# Mutating a minibinder against a LytR/AlgR family response regulator

The target was a LytR/AlgR family response regulator transcription factor from Bacteroidota, possibly a single domain of it.

Target sequence: QPTDFEIMTDEPSFIFVKSGVLKLKLFFADVTHVQGLKDYAIIHTTSTKIVAKGSVKSMQLLFPPPRFIRVHKSFIVAKDKIQRIEKNRIILGDHQIPIGRNYKADMEREISSL

Starting minibinder sequence: QINFKELYKEHKNNPEYILFVFINIPDEQKLEGAKQLAEVLPEKLLEDMRAMTKAGGFPGKEEAVEIFDEEIKKIKAQQ

Co-folded model of the target and the binder:
């Protein structure tokens, strides 16, 4: 392991998310999952839920791999919040998130790389 | 505790905020909030609220969905 440390990451720890007229500071570490619902994405955090206008696809730009994984047409999950992965669902605290058939292989590759 | 009719009047051009407030109140208050919103929301927001309510998991959600459905039907019957 090198003893001469460079700054290895300059990834931001937070973003600002527009929710109507509000711009809300959102720490990535607080996000558990993102849920798509019609024209909206509900960003679930450890303390609150944020409603943003946009598709799950557009939310992938804000919540990308490797920290976040899209597991269903309607769901992105934070890897570090996953408690257990079952055959067709992810256990995420009190939430059970379905795994979409078209997402299973990519999801399993992402999880295995840890 | 929240007066959702006043919230709508103040924020009618900002539906995300109305939804944000609703989704974050305690579950036991959601049915009453839905009843208040059903009286004032336009058709598009009623449909959004219905979808969000149906996806949720709070006690009384089926009654709330029915309330939104009935109001949507009334509006469509008037067209």
């Amino acid at each position: 392991q090198p003893t001469d440390f460079e700054i290895m990451t300059d990834e931001p720890s937070f973003i600002f998310v527009k929710s109507g007229v509000l711009k809300l500071k959102l720490f990535f570490a607080d996000v558990t999952h993102v849920q798509g619902l019609k024209d909206y994405a509900i960003i679930h955090t450890t303390s609150t839920k944020i409603v943003a206008k946009g598709s799950v696809k557009s939310m992938q730009l804000l919540f990308p791999p490797p920290r976040f994984i899209r597991v269903h047409k309607s769901f992105i999950v934070a890897k570090d919040k996953i408690q257990r992965i079952e055959k067709n669902r992810i256990i995420l605290g009190d939430h059970q998130i379905p795994i979409g058939r078209n997402y299973k292989a990519d999801m399993e590759r992402e999880i295995s790389s840890l | 505790q929240i007066n959702f009719k006043e919230l709508y009047k103040e924020h009618k051009n900002n539906p995300e905020y109305i939804l944000f407030v609703f989704i974050n109140i305690p579950d036991e208050q959601k049915l009453e909030g839905a009843k208040q919103l059903a009286e004032v929301l336009p058709e598009k927001l009623l449909e959004d609220m219905r979808a969000m309510t149906k996806a949720g998991g709070f006690p009384g959600k089926e009654e709330a969905v029915e309330i939104f459905d009935e109001e949507i039907k009334k509006i469509k019957a008037q067209q």

All structures and binding outcomes described here were predicted by computation, and none was measured in an assay.

## 1. p.Met52Leu

The p.Met52Leu mutation was predicted to be severely damaging, so the starting sequence remained the working design, the best so far. In binder helix 4, Met52 had rested against target Ile42. Leucine is also hydrophobic, but shorter and branched, and the variant could not be placed reliably on the target. The contacts left the reason unclear.

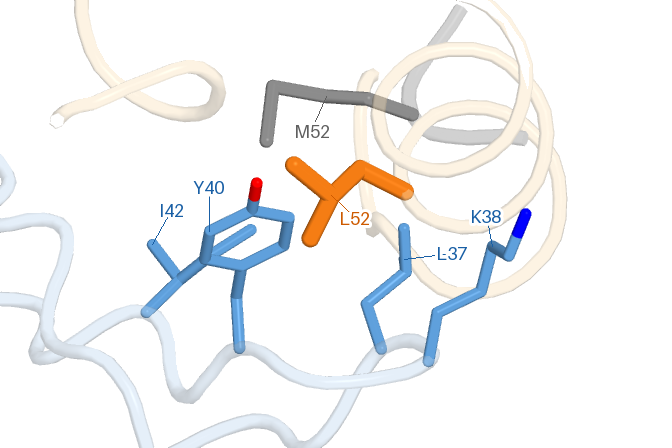
The p.Met52Leu variant is overlaid on the earlier pose near target Leu37, Lys38, Tyr40 and Ile42, with the old side chain gray, the new one orange and target residues blue. In every panel, a dashed line is a polar contact in that particular model; a bond that most other predictions lack is treated as absent in the text.

## 2. p.Asn24Ser

Predicted affinity decreased sharply with p.Asn24Ser, which was discarded. Asn24, in binder helix 2, had hydrogen-bonded to target Thr48 and the backbone of target Lys49. No dependable binding geometry emerged with serine, whose hydroxyl may have been too short to reach these partners.

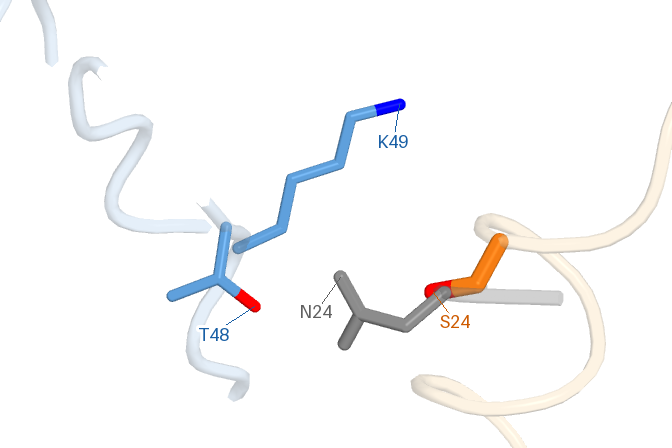
The p.Asn24Ser mutation is shown with target Thr48 and Lys49.

## 3. p.Tyr17Leu

With p.Tyr17Leu, the modelled interface deteriorated greatly, and tyrosine was retained. Its ring had extended from binder helix 2 onto Leu22 in a target strand. The variant's position was uncertain, suggesting that a smaller aliphatic group could not replace the broad aromatic face.

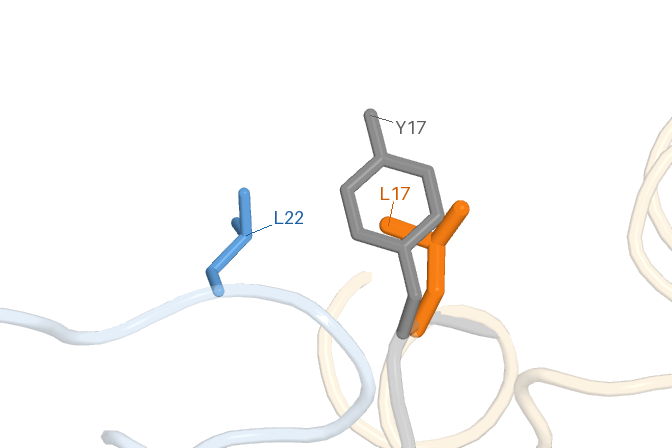
The p.Tyr17Leu mutation is shown beside target Leu22.

## 4. p.Ile23Thr

The p.Ile23Thr variant was dropped after a large decrease in predicted affinity. Ile23, in binder helix 2, had lain against target Ile42 and Lys49, whose long stem offers a nonpolar surface. Threonine preserves branching but is smaller and more polar, which may explain why no convincing complex was obtained.

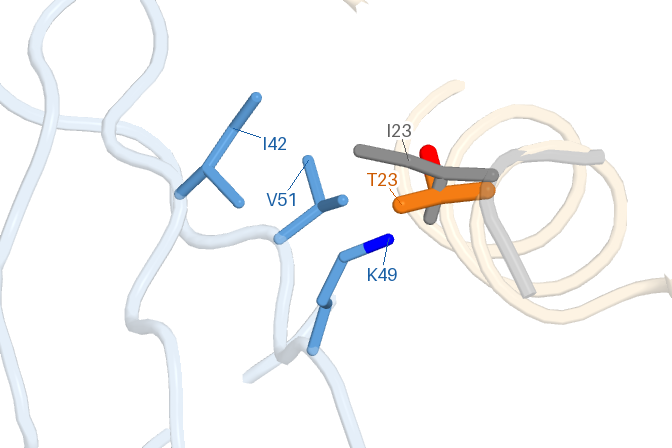
The p.Ile23Thr mutation is shown with target Ile42, Lys49 and Val51.

## 5. p.Glu16Ala/p.Glu47Thr

Together, p.Glu16Ala/p.Glu47Thr were predicted to be highly damaging, and neither was kept. Glu16 in binder helix 2 had contacted target Gly20 and Tyr40, whereas Glu47 in helix 4 had only grazed target Lys38. The variant lacked a reliable binding mode. Lost packing at position 16 was a plausible cause, but the two effects could not be separated.

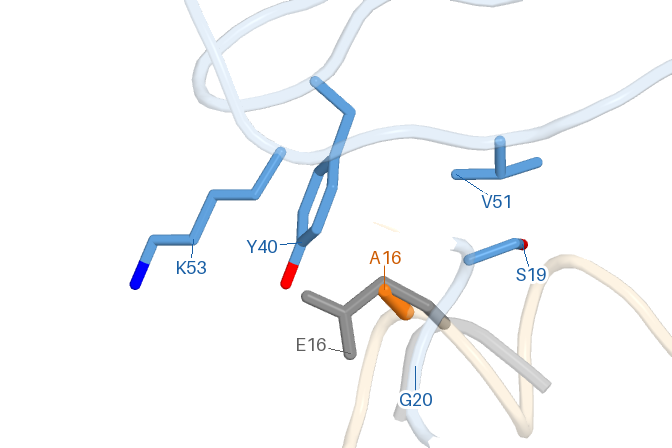
The p.Glu16Ala mutation is shown with target Ser19, Gly20, Tyr40, Val51 and Lys53.

## 6. p.Glu16Thr

The modelled interface improved with p.Glu16Thr, and this variant became the working design. Threonine kept the contact with target Gly20 and exchanged target Tyr40 for Ser19 and Val51. One helical turn away, binder Phe20 gained contacts with target Leu22, Leu24 and Lys49. The compact side chain may have let helix 2 settle differently against the strands in this background.

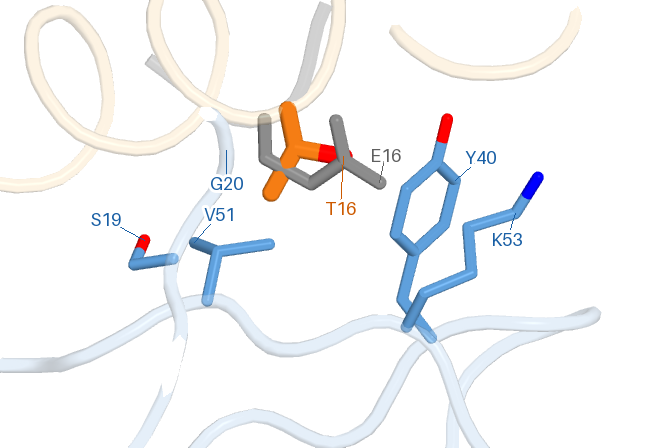
The p.Glu16Thr mutation is shown with target Ser19, Gly20, Tyr40, Val51 and Lys53.

## 7. p.Thr16Glu/p.Gly33Val

Combining p.Thr16Glu/p.Gly33Val decreased predicted affinity steeply, leaving the working design unchanged. Binder residue 16 returned to target Gly20 and Tyr40, giving up Ser19 and Val51, while binder Glu47 gained a salt bridge to target Lys38. Position 33, in binder helix 3, had no persistent target contact as either residue. Valine might have disturbed the binder's own packing, but its effect was confounded with the reversion.

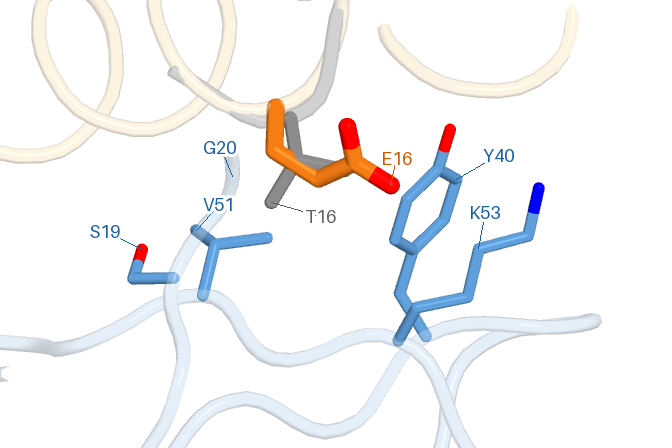
The p.Thr16Glu mutation is shown with target Ser19, Gly20, Tyr40, Val51 and Lys53.

## 8. p.Asn14Phe/p.Ile23Asn

The modelled interface deteriorated severely under p.Asn14Phe/p.Ile23Asn, and the pair was set aside. Asn14, in a binder loop, had touched target Gly20, and binder Ile23 had covered target Ile42 and Lys49. The variant had no trustworthy placement. Either a bulky ring in the loop or a polar amide on a nonpolar patch could have been responsible.

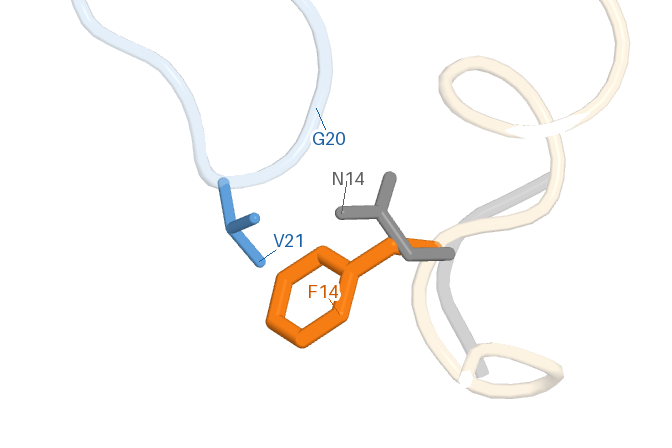
The p.Asn14Phe mutation is shown near target Gly20 and Val21, with the variant overlaid on the earlier pose.

## 9. p.Asn14Glu/p.Met52Leu

The pair p.Asn14Glu/p.Met52Leu was predicted to be advantageous, and both mutations entered the working design. Binder Glu14 reached target Val21 as well as Gly20, while binder Leu52 preserved methionine's contacts with target Leu37 and Ile42. Binder Tyr17 gained target Val21 and binder Ala51 gained target Leu37, although binder Thr16 lost target Gly20.

Neither mutation could be credited alone. Leu52 had been damaging in the starting sequence, so its effect apparently depended on the rest of the binder.

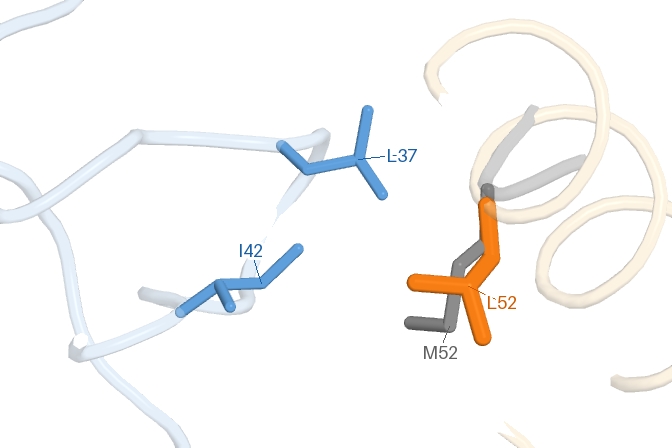
The p.Met52Leu mutation is shown with target Leu37 and Ile42.

## 10. p.Phe20Gln

The p.Phe20Gln mutation was predicted to be tolerated, with essentially no change, and was not adopted. The ring in binder helix 2 had spanned target Leu22, Leu24, Lys49, Ile50 and Val51. Glutamine kept the packing on Ile50 and hydrogen-bonded to target Ser19 and the backbone of Lys49 and Val51. These polar bonds seemingly offset the lost hydrophobic coverage, as neighboring contacts also shifted.

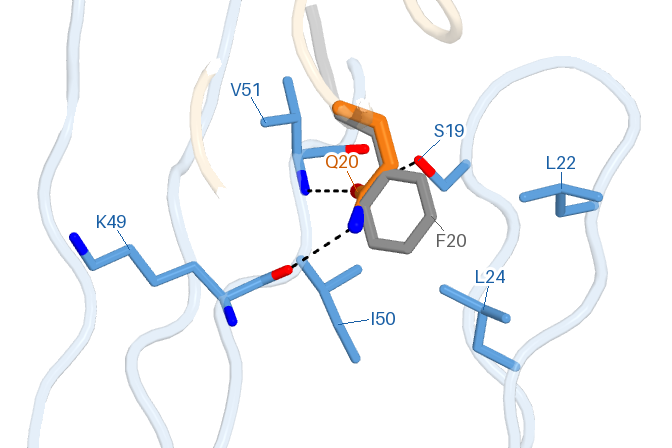
The p.Phe20Gln mutation is shown with target Ser19, Leu22, Leu24, Lys49, Ile50 and Val51.

## 11. p.Asp48Val

Predicted affinity decreased with p.Asp48Val, so aspartate stayed. From binder helix 4, it had formed a salt bridge with target Lys38 and a hydrogen bond with target Tyr40, despite the nearby like charge of target Asp39. Valine touched Lys38 and Tyr40 but could make neither bond, and binder Phe20 lost target Leu24 and Lys49. The polar interactions appeared to be worth more than relief from repulsion.

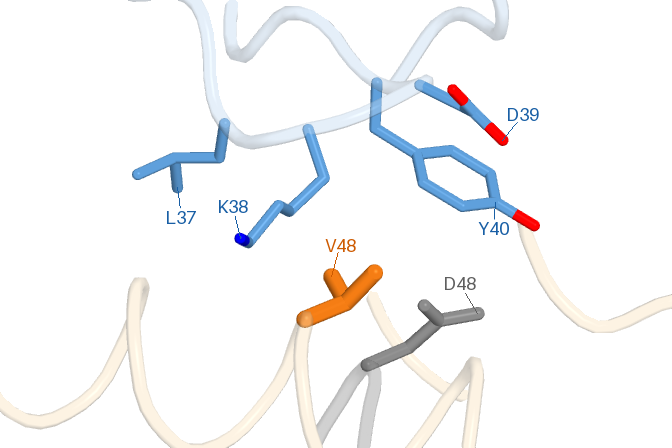
The p.Asp48Val mutation is shown with target Leu37, Lys38, Asp39 and Tyr40.

## 12. p.Asn24Asp

Introducing p.Asn24Asp was predicted to be very damaging, and the variant was abandoned. Binder Asn24 had leaned on target Lys49 and hydrogen-bonded to its backbone. Aspartate is nearly the same shape, yet gave no credible docking arrangement. Its carboxylate cannot donate a hydrogen bond, so the amide may have been serving as donor to a backbone carbonyl.

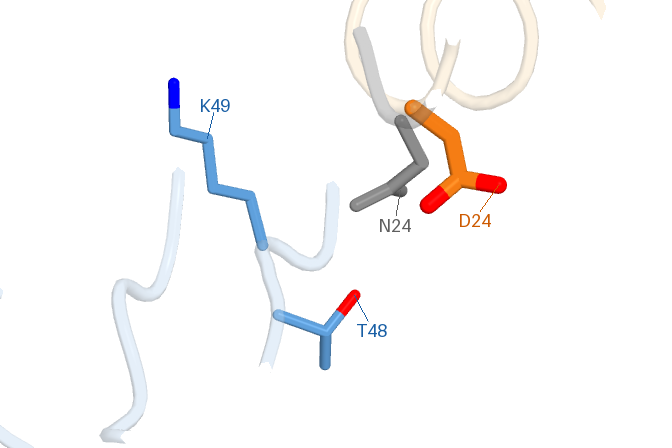
The p.Asn24Asp mutation is shown with target Thr48 and Lys49.

## 13. p.Glu14Leu

After p.Glu14Leu, the modelled interface deteriorated markedly, and glutamate was kept. The binder loop residue still touched target Val21 but no longer Gly20. This small contact change hardly explained so large an effect, although the loop may have preferred a polar side chain.

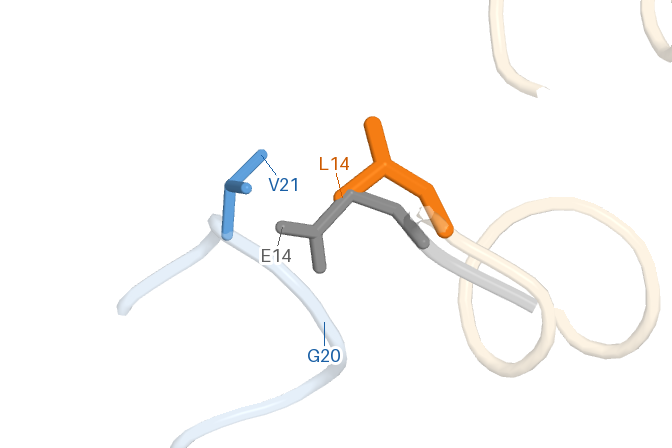
The p.Glu14Leu mutation is shown with target Gly20 and Val21.

## 14. p.Asn24Gln

The p.Asn24Gln mutation decreased predicted affinity and was not carried forward. Glutamine preserved the hydrogen bond to the target Lys49 backbone and added one to target Thr48. However, both this residue and binder Phe20 ceased to pack against Lys49. The amide probably explained why it fared better than serine or aspartate, while the extra methylene may have loosened the fit.

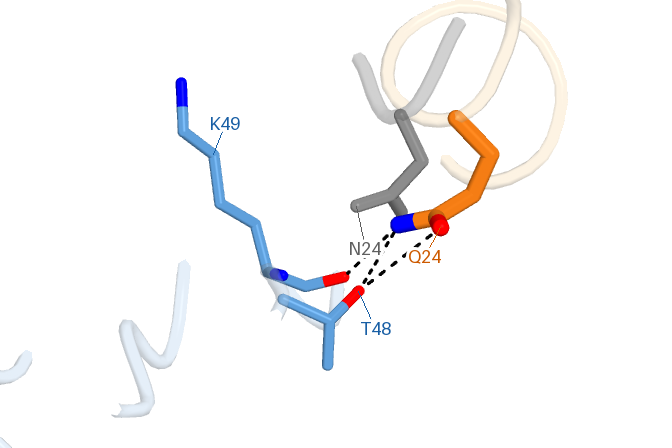
The p.Asn24Gln mutation is shown with target Thr48 and Lys49.

## 15. p.Thr16Ser

A large decrease in predicted affinity followed p.Thr16Ser, and the working design stood. Binder Thr16 had nestled against target Ser19, Val51 and Ala52. Serine lacks only a methyl group, yet the complex could not be modelled with confidence. Like the earlier alanine, it may have offered too little carbon surface.

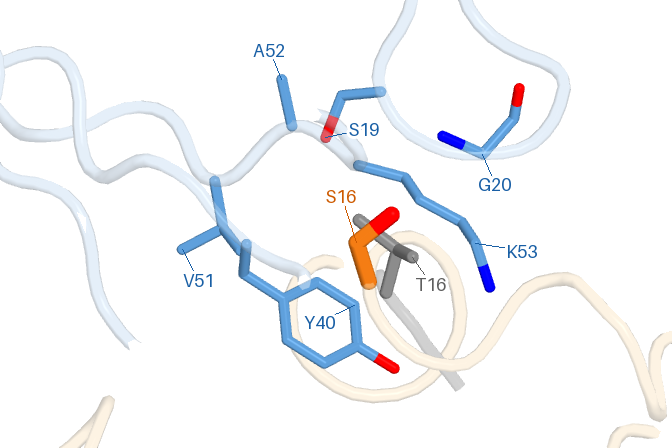
The p.Thr16Ser mutation is shown with target Ser19, Gly20, Tyr40, Val51, Ala52 and Lys53.

## 16. p.Ile23Gln

The p.Ile23Gln variant was predicted to be damaging and was passed over. Where binder Ile23 had packed against target Ile42 and Lys49, glutamine merely brushed those residues and Val51. As with threonine and asparagine, a polar group seemed poorly matched to this patch.

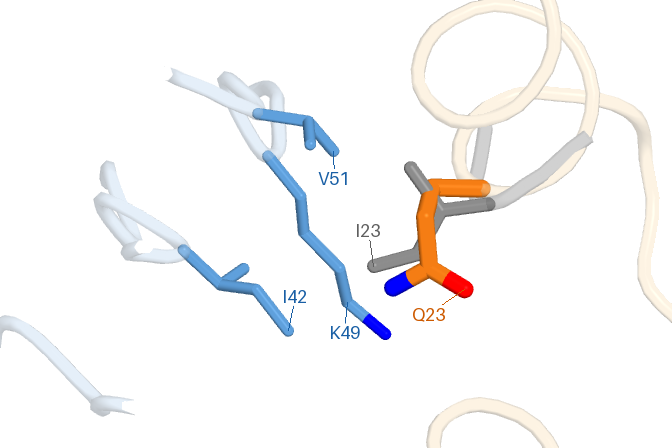
The p.Ile23Gln mutation is shown with target Ile42, Lys49 and Val51.

## 17. p.Leu19Met

Predicted affinity increased with p.Leu19Met, which joined the working design. Methionine, in binder helix 2, touched the same target residues as leucine, Tyr40 and Val51. Binder Thr16 gained packing on target Tyr40 and a hydrogen bond to the target Gly20 backbone, while binder Phe20 lost target Ile50 and Val51. The flexible, unbranched side chain may have allowed a small, favorable adjustment of the helix.

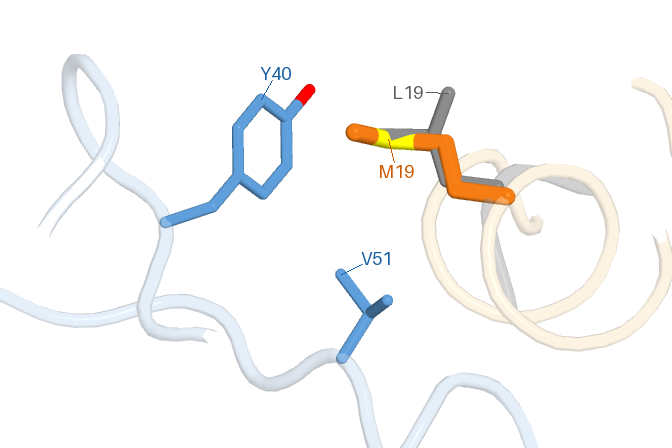
The p.Leu19Met mutation is shown with target Tyr40 and Val51.

## 18. p.Thr16Glu

With p.Thr16Glu, the modelled interface improved, and the mutation was retained. Glutamate kept threonine's hydrogen bond to the target Gly20 backbone and its contacts with target Tyr40, Val51 and Lys53, adding packing on Ser19 and Gly20. Binder Pro15 gained target Tyr40, and binder Phe20 recovered target Ile50 and Val51.

Threonine had outperformed glutamate in the starting sequence. The intervening mutations at binder positions 14, 19 and 52 may have created a setting that suited the longer side chain.

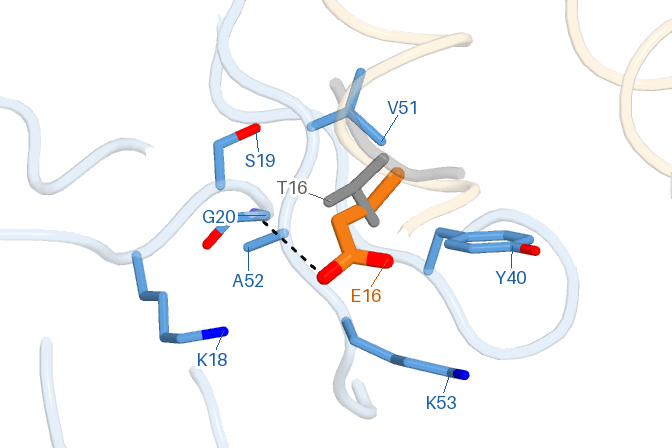
The p.Thr16Glu mutation is shown with target Lys18, Ser19, Gly20, Tyr40, Val51, Ala52 and Lys53.

## The final design and the target's preferences

Variant 18 was the best overall, with a confidently modelled interface and a large predicted improvement over the start. Its net mutations were p.Asn14Glu/p.Leu19Met/p.Met52Leu.

Final sequence: QINFKELYKEHKNEPEYIMFVFINIPDEQKLEGAKQLAEVLPEKLLEDMRALTKAGGFPGKEEAVEIFDEEIKKIKAQQ

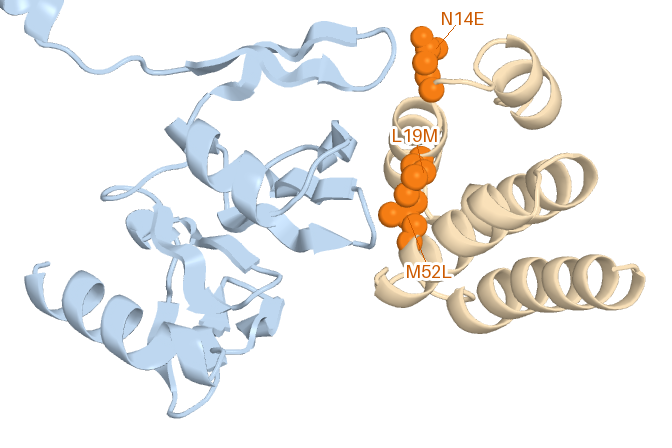
The final complex is shown with the target pale blue, the binder pale orange and side chains that differ from the start as orange spheres.

Along binder helix 2, the predictions favored nonpolar coverage of the target's strands: aromatic Tyr17 on target Val21 and Leu22, flexible Met19 on target Tyr40 and Val51, and Ile23 against target Lys49. Binder position 20 accepted either a broad ring or a hydrogen-bonding glutamine, whereas position 24 did best with asparagine's short amide at the target Lys49 backbone. Position 16 needed enough bulk to pack near target Gly20 and Val51, with threonine or glutamate preferred according to context.

In binder helix 4, the models favored Asp48 bonding to target Lys38 and Tyr40, and a hydrophobic residue 52 on target Leu37 and Ile42, where leucine suited only the later backgrounds. Binder Lys44 paired with target Asp39 and binder Ala51 touched target Leu37 and Lys38, but neither was varied.

The predictions argued against hydrophobic residues at binder positions 14 and 48, very small ones at 16, leucine at 17, polar ones at 23, and changing the length or charge of Asn24.